# Reshaping a nanobody against ribosomal protein uL29

The starting design was a nanobody of 126 residues with no reliably predicted position on its target, uL29, a protein of the large ribosomal subunit. All structures and shifts in binding described here were computed, not measured.

Target sequence: MKPDEIRKMTKEERLRRLNELRLELIKLRMQARVGTLTNTARIRNIKRDIARILTIMREEELGISRK

Starting nanobody: QVQLQESGGGLVAAGGSLRLSCAASGNNLRILVAGWYRQAPGKERELVASINRDGDTRYADSVKGRFTISRDNAKNTVYLAMASLKPEDTAVYYCAAFIPNLDDDDDPFALDKLYWGQGTQVTVSS

Here is the predicted structure of the unmutated complex.
């Protein structure tokens, strides 16, 4: 997910996407714990996307904007 | 574990200058967003200046033209250069930083933490 795409999203869209990513991360971590996870890179990619969304939300909260 | 340490506060005459520093300690740290806040006695904490990793900044109207936020990514340090200081700038100044740790905890909500320093006192005498 590209930072510019996240910047164009509404707050509600960002929160919805963040919730979806968090739920998927919980599922994948459970699969890893029981040994059924096949795409181990997906966990790191989800963490990166969560961090990107949170970074942009913090920038806007702190008044840093744009492009 | 991430810790922020502010320094550079003190007593200064009106019209003077100070430079505050906020150093983050820990391994493999990346400060993605940081800000300086201040709280005067009896007042609510207010955002003074903020900066992201690309160097984009924002300032409160009350400090524009007098204060400059900057960062040194190699040192994991954020600075606030304060010039033309006024008695109304007297406050405890706090550094806050968003530093997600992708290598830590499995908890998906642990990535939402904003870290705070303990504060440094700035006193501007008339």
């Amino acid at each position: 997910m590209k930072p510019d795409e996240i910047r164009k999203m509404t707050k509600e869209e960002r929160l919805r996407r963040l919730n979806e990513l968090r739920l998927e991360l919980i599922k994948l971590r459970m699969q890893a714990r029981v040994g059924t996870l096949t795409n181990t890179a997906r966990i790191r990619n989800i963490k990166r996307d969560i961090a990107r969304i949170l970074t942009i939300m913090r920038e806007e909260e702190l008044g840093i904007s744009r492009k | 574990q991430v810790q922020l340490q502010e320094s550079g506060g003190g007593l200064v005459a009106a019209g003077g200058s100070l430079r505050l520093s906020c150093a983050a300690s820990g391994n493999n740290l990346r400060i993605l967003v940081a800000g300086w806040y201040r709280q005067a006695p009896g007042k609510e904490r207010e955002l003074v200046a903020s900066i992201n990793r690309d160097g984009d900044t924002r300032y409160a109207d009350s400090v524009k033209g007098r204060f400059t936020i900057s960062r040194d990514n190699a040192k994991n340090t954020v600075y606030l250069a304060m010039a033309s200081l006024k008695p109304e700038d007297t406050a405890v100044y706090y550094c806050a930083a968003f530093i997600p740790n992708l290598d830590d905890d499995d908890d998906p909500f642990a990535l939402d933490k904003l870290y705070w320093g303990q504060g440094t006192q700035v006193t501007v005498s008339s």

Residues are numbered sequentially along each chain, not by an antibody convention. Every change was made in the binder, and each design was built from and compared with the baseline, the best design up to that point.

## CDR3 and its neighbouring loops

The first design, Pro108→Tyr, replaced a CDR3 proline that had no assignable contacts. With this change, the binder was expected to bind less tightly. Its placement stayed uncertain. Proline restricts the backbone, so removing it may have loosened the loop.

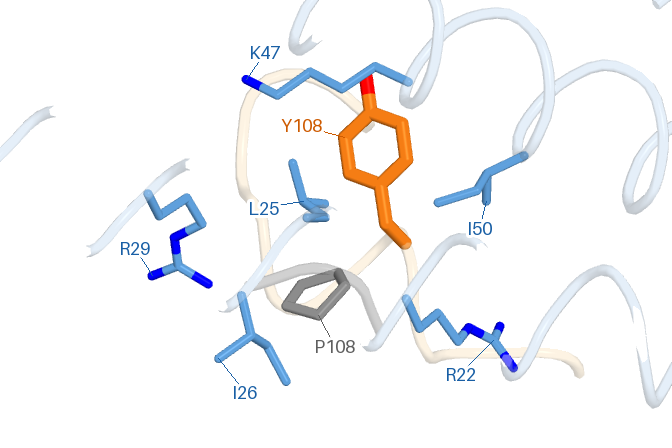
Pro108→Tyr, with the old side chain gray, the new one orange, and target residues including Arg22, Ile26 and Lys47 blue. Here and below, any dashes link polar atoms that lie close in one sampled model; some don't hold up in repeat predictions, and the text doesn't count them.

Leu32→Lys/Phe98→Met/Asp106→Gly altered CDR1 and CDR3 at positions with no established partners. Predicted binding went down. No dependable arrangement emerged to show whether the new charge, the lost ring or the flexible glycine mattered.

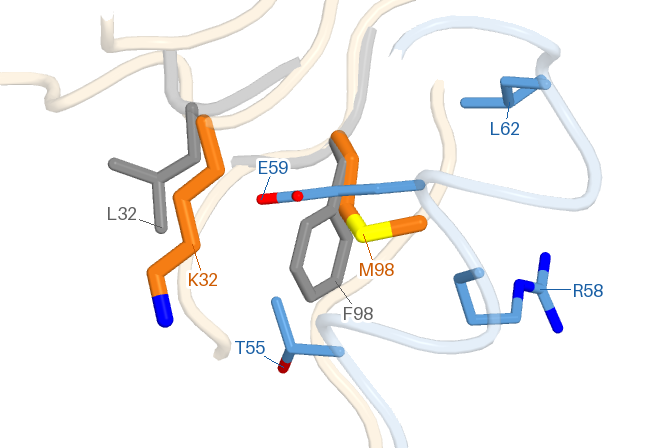
Phe98→Met and Leu32→Lys near target Thr55, Arg58, Glu59 and Leu62, with the old binder laid onto the new pose.

Phe98→Met was then made alone, exchanging a ring with unknown contacts for a flexible, nonpolar chain. The computed outcome was essentially no change, and the baseline was kept. The binder remained unplaced, but the result suggested that the previous loss involved the changes at position 32, 106 or both.

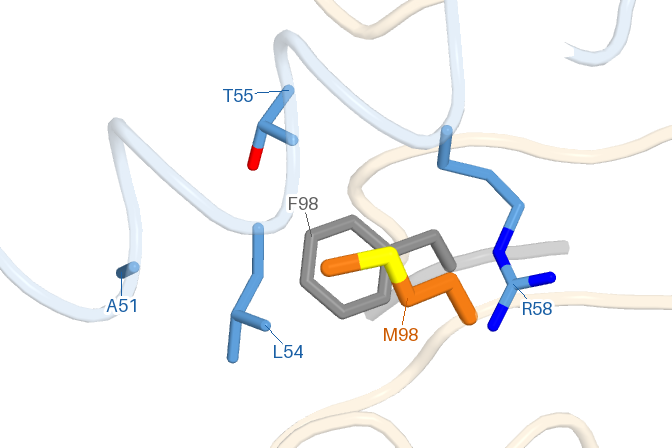
Phe98→Met beside target Ala51, Leu54, Thr55 and Arg58.

Leu102→Lys put a positive charge in place of a CDR3 leucine whose partners were undefined. With lysine there, the binder was expected to hold less tightly. No trustworthy contacts explained this, though the position may prefer a hydrophobic side chain.

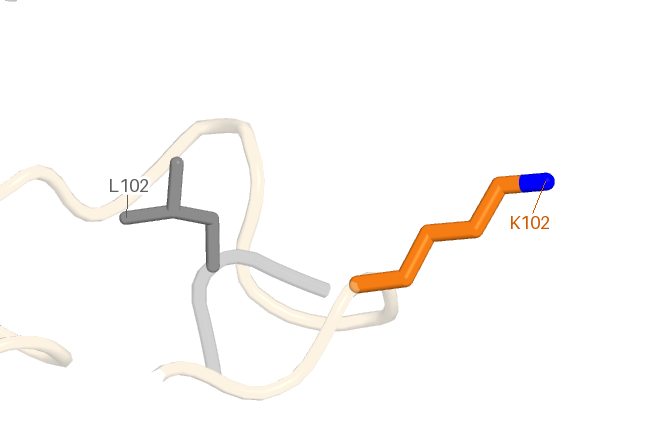
Leu102→Lys, with the old binder laid onto the new pose and no target residue close enough to draw.

Phe98→Leu replaced the still unplaced phenylalanine with a branched aliphatic residue. Modelled binding fell, and the complex stayed unresolved. Since methionine had been tolerated, side-chain shape seemed to matter here beyond hydrophobicity alone.

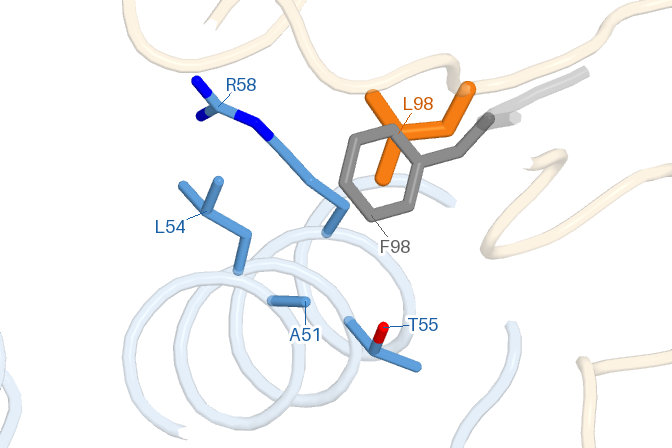
Phe98→Leu beside target Ala51, Leu54, Thr55 and Arg58.

Ile51→Leu/Asp107→Gly/Phe109→Trp combined a conservative CDR2 swap with a lost acid and a larger ring in CDR3, all at sites without known contacts. The predicted outcome for engagement of the target was a loss. The geometry was again too uncertain to reveal a cause.

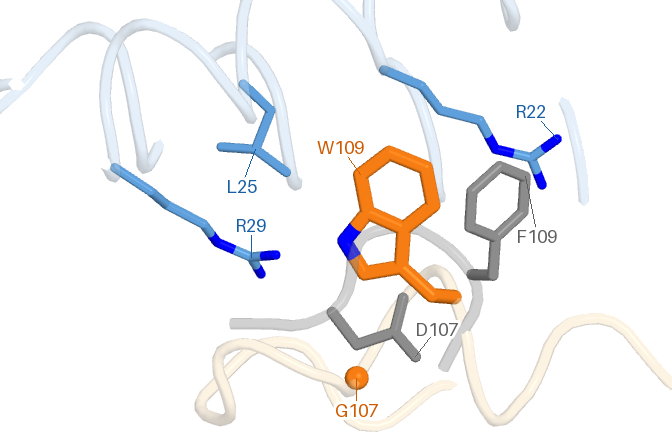
Phe109→Trp and Asp107→Gly with target Arg22, Leu25 and Arg29.

Asp112→Lys reversed the charge of a CDR3 residue that had no identified partner. With this reversal, weaker binding was expected. No reliable contacts appeared, but the target is rich in arginine and lysine, so trading an acid for a base was plausibly unfavorable.

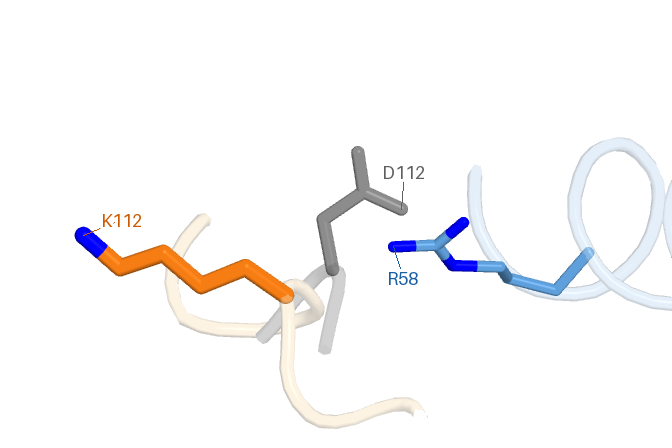
Asp112→Lys near target Arg58, with the old binder laid onto the new pose.

## Position 98 at the base of CDR3

Phe98→Tyr added a hydroxyl to the ring, whose contacts were still undefined. Predicted binding went up sharply, and this design became the baseline. The nanobody now took up a well-defined position, with Tyr98 resting against Leu54 and Thr55 on a target helix. Tyrosine keeps a flat packing surface while adding a hydrogen-bonding tip that phenylalanine, methionine and leucine lack. That combination probably suited this partly polar surface, although the packing alone did not explain the hydroxyl's effect.

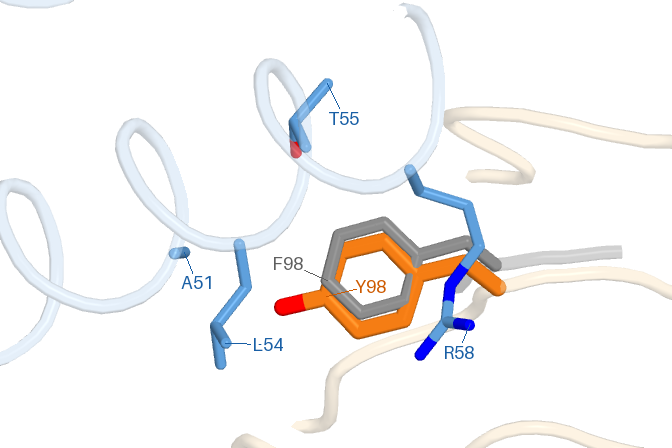
Phe98→Tyr beside target Ala51, Leu54, Thr55 and Arg58.

Tyr98→Asp put a short acid in place of the ring lying on target Leu54 and Thr55. The computed outcome was a large loss, so Tyr98 stayed. The variant could no longer be placed reliably. Polarity alone was apparently insufficient, as aspartate offers neither tyrosine's reach nor its broad face.

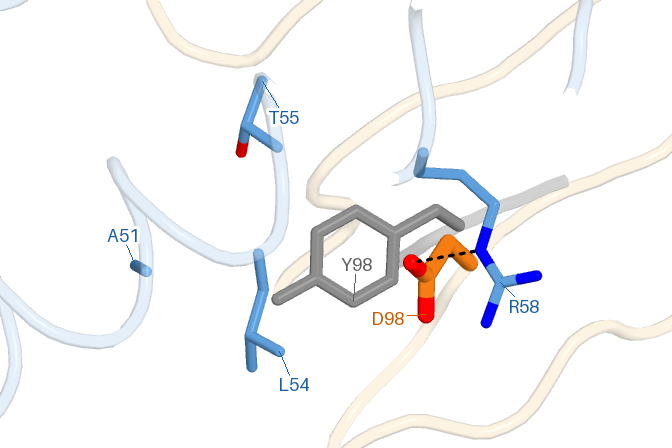
Tyr98→Asp beside target Ala51, Leu54, Thr55 and Arg58.

## The loops along the target's last helix and tail

Next came Val33→Ala/Asp56→Gly/Ala110→Gly. Val33 in CDR1 had leaned on target Arg58, Asp56 in CDR2 had only grazed the target's tail from Ile64 to Lys67, and Ala110 had no lasting contact. With these changes, the binder was expected to bind far less tightly. Its defined placement disappeared. Trimming the valine may have removed useful packing, and the glycines may have loosened their loops, but these effects could not be separated.

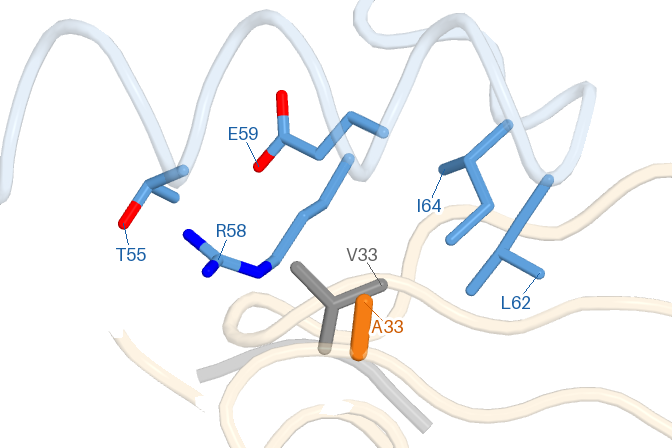
Val33→Ala among target Thr55, Arg58, Glu59, Leu62 and Ile64.

Ala34→Met/Ser50→Phe/Arg58→Tyr altered residues facing the end of that helix. Ala34 had brushed target Leu62, while Ser50 had hydrogen-bonded to the backbone of Leu62 and nestled against it and Ile64. The binder's Arg58 had lain against target Gly63 and Ile64. Modelled binding dropped steeply, leaving no clear arrangement. Phenylalanine cannot supply serine's side-chain hydrogen bond, and either it or methionine might have crowded target Leu62.

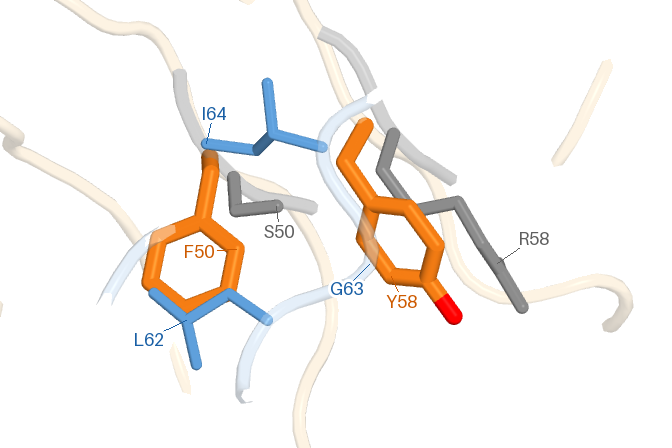
Ser50→Phe and Arg58→Tyr near target Leu62, Gly63 and Ile64, with the variant laid onto the baseline's pose.

Ser50→Asn/Asp105→Thr/Leu111→Phe changed the same serine along with part of CDR3. Asp105 had formed a salt bridge with target Lys47, and Leu111 had pressed against target Lys47 and Ile50. The predicted outcome for engagement was a heavy loss, and the new contacts were indeterminate. The missing charge, altered hydrogen-bond geometry or bulkier ring could each have contributed.

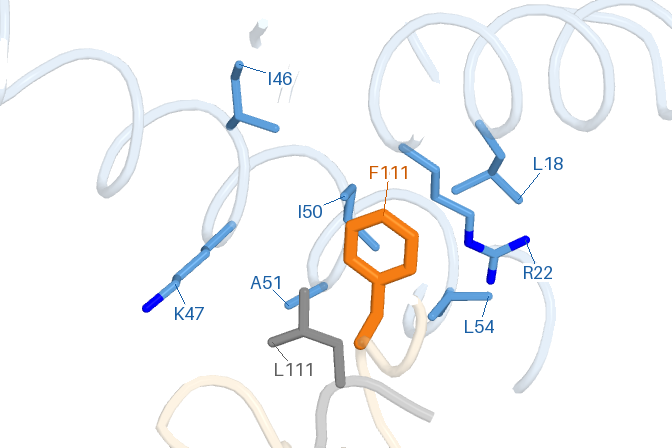
Leu111→Phe near target Leu18, Arg22, Lys47 and Ile50, with the variant laid onto the baseline's pose.

Arg58→Tyr/Leu102→Trp/Ala110→Gly followed. The binder's Arg58 had covered target Gly63 and Ile64, and Leu102 had touched target Lys47 while hydrogen-bonding to it through the binder's backbone. Ala110 had no stable partner. With these changes, the binder was expected to bind far more tightly, and all three joined Tyr98 in the new baseline.

Tyr58 kept the arginine's contacts, and Gly110 still had no regular partner. Trp102 spread across target Lys47, Ile50 and Ala51, and its backbone now bonded to target Arg29. The rest of the interface shifted too: Leu32 gained packing against target Leu54, and Val33 against target Glu59 and Leu62. Meanwhile Asn52 left target Ile64, and Tyr98 left target Leu54 and Thr55. In this arrangement Tyr98 lay against target Arg58 and hydrogen-bonded to target Glu61.

Tryptophan's broad ring plausibly covered the nonpolar patch better than leucine, and removing an arginine may have eased repulsion from a basic target. No change was tested alone, however, so none could take the credit. Arg58→Tyr and Ala110→Gly had each appeared in a losing design, which showed that a poor combination need not rule out its parts.

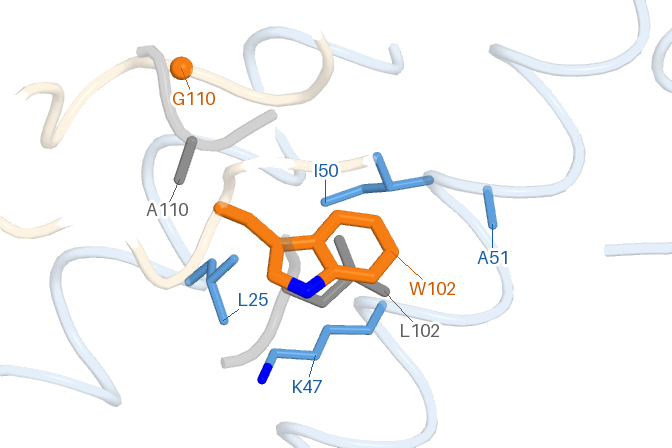
Leu102→Trp and Ala110→Gly near target Leu25, Lys47, Ile50 and Ala51, with the old binder laid onto the new pose.

## Aromatic and charged contacts across the helices

In Ala34→Tyr/Trp102→Glu/Phe109→Tyr, the outgoing alanine had skimmed target Leu62, and the tryptophan had covered target Lys47, Ile50 and Ala51, with a backbone bond to Arg29. Phe109 had rested on target Arg22 and Ile26, its backbone hydrogen-bonded to that arginine. Predicted binding went down sharply, and the binder had no settled position. Glutamate probably covered the nonpolar patch poorly despite the nearby lysine, in keeping with the earlier loss from a charge at position 102. Either new tyrosine could also have interfered.

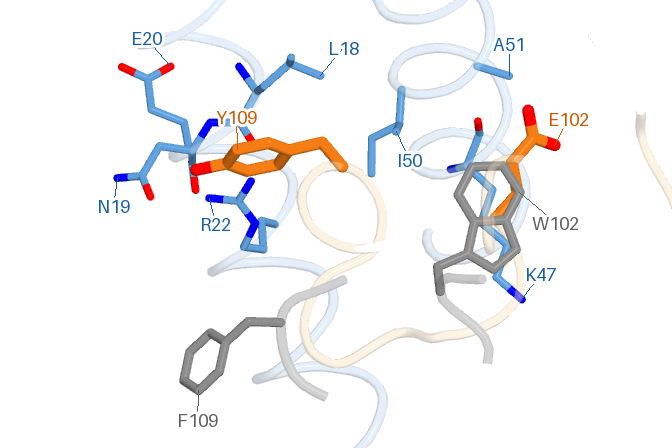
Phe109→Tyr and Trp102→Glu near target Arg22, Lys47, Ile50 and Ala51, with the variant laid onto the baseline's pose.

Asp112→Trp replaced an acid that had touched target Leu54 and formed a salt bridge with target Arg58. The computed outcome was a large loss. Trp112 still met Leu54, but the salt bridge was gone. Although Asn52 regained target Ile64, Leu32 lost target Leu54, Val33 lost target Arg58, and Trp102 lost its backbone bond to target Arg29. Together with Asp112→Lys, this suggested that the site favored a compact acid, and that added bulk could disturb contacts well beyond it.

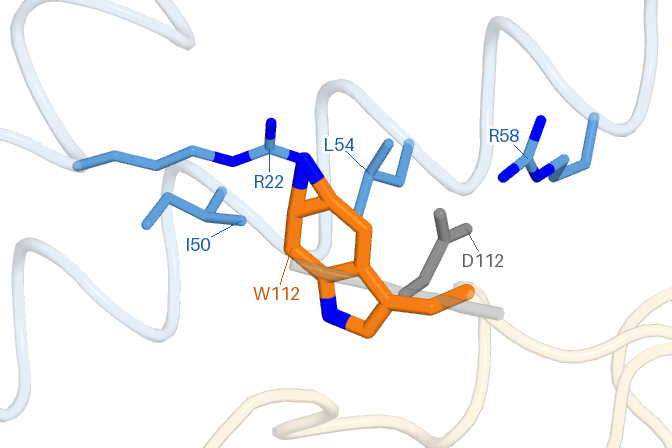
Asp112→Trp with target Arg22, Ile50, Leu54 and Arg58.

## CDR1 and the edge of CDR2

Val33→Ala/Asp54→Arg/Asp56→Gly shortened a valine that sat against target Arg58, Glu59 and Leu62. The binder's Asp54 had no persistent partner, and Asp56 only just reached target Ile64. With these changes, the binder was expected to bind much less tightly, and its placement became uncertain. Both designs containing Val33→Ala/Asp56→Gly thus fared badly. Lost valine packing was a plausible cause, but it was never separated from the changes in charge and flexibility.

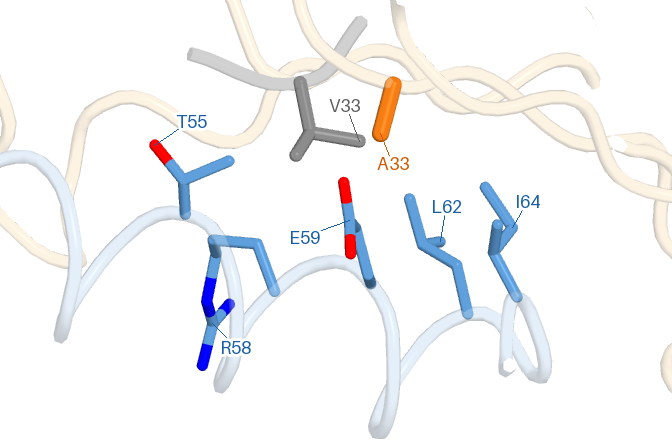
Val33→Ala beside target Thr55, Arg58, Glu59, Leu62 and Ile64.

## The whole interface

The best design overall carried Arg58→Tyr/Phe98→Tyr/Leu102→Trp/Ala110→Gly. It had a confidently modelled interface and was predicted to bind far better than the start.

Final nanobody: QVQLQESGGGLVAAGGSLRLSCAASGNNLRILVAGWYRQAPGKERELVASINRDGDTYYADSVKGRFTISRDNAKNTVYLAMASLKPEDTAVYYCAAYIPNWDDDDDPFGLDKLYWGQGTQVTVSS

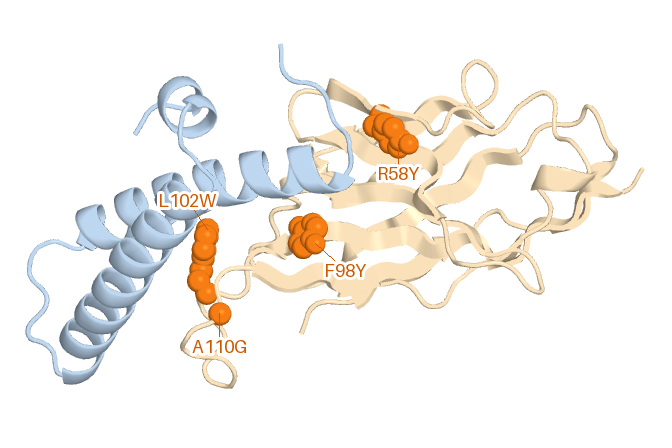
The final complex, with the target pale blue, the binder pale orange, and side chains that differ from the start as orange spheres.

The predictions favored a CDR3 that laid aromatic and aliphatic side chains across the target's helices. The clearest preference was for tyrosine at position 98, offering both a ring and a hydroxyl. Trp102 covered the target's Lys47, Ile50 and Ala51, Phe109 its Arg22 and Ile26, and Leu111 its Leu18, Arg22 and Ile50. Around this packing, binder acids paired with target bases: Asp103 with Lys47, Asp105 now with Arg33, and Asp112, the best supported by single changes, with Arg58.

Toward the target's tail, the favored design used modest hydrophobic residues, with Leu32 on target Leu54, and Val33 and framework Leu47 on target Leu62. The small polar Ser50 and Asn52 hydrogen-bonded to the target's Leu62 backbone and Glu59 respectively, while Tyr58 lay over its Gly63 and Ile64.

The predictions argued against leucine or aspartate at binder position 98, lysine at 102, tyrosine at 108, and lysine or tryptophan at 112. More tentatively, because the evidence came from combined changes, they also disfavored shrinking Val33, enlarging Ala34 or Ser50, and stripping acids from the loops.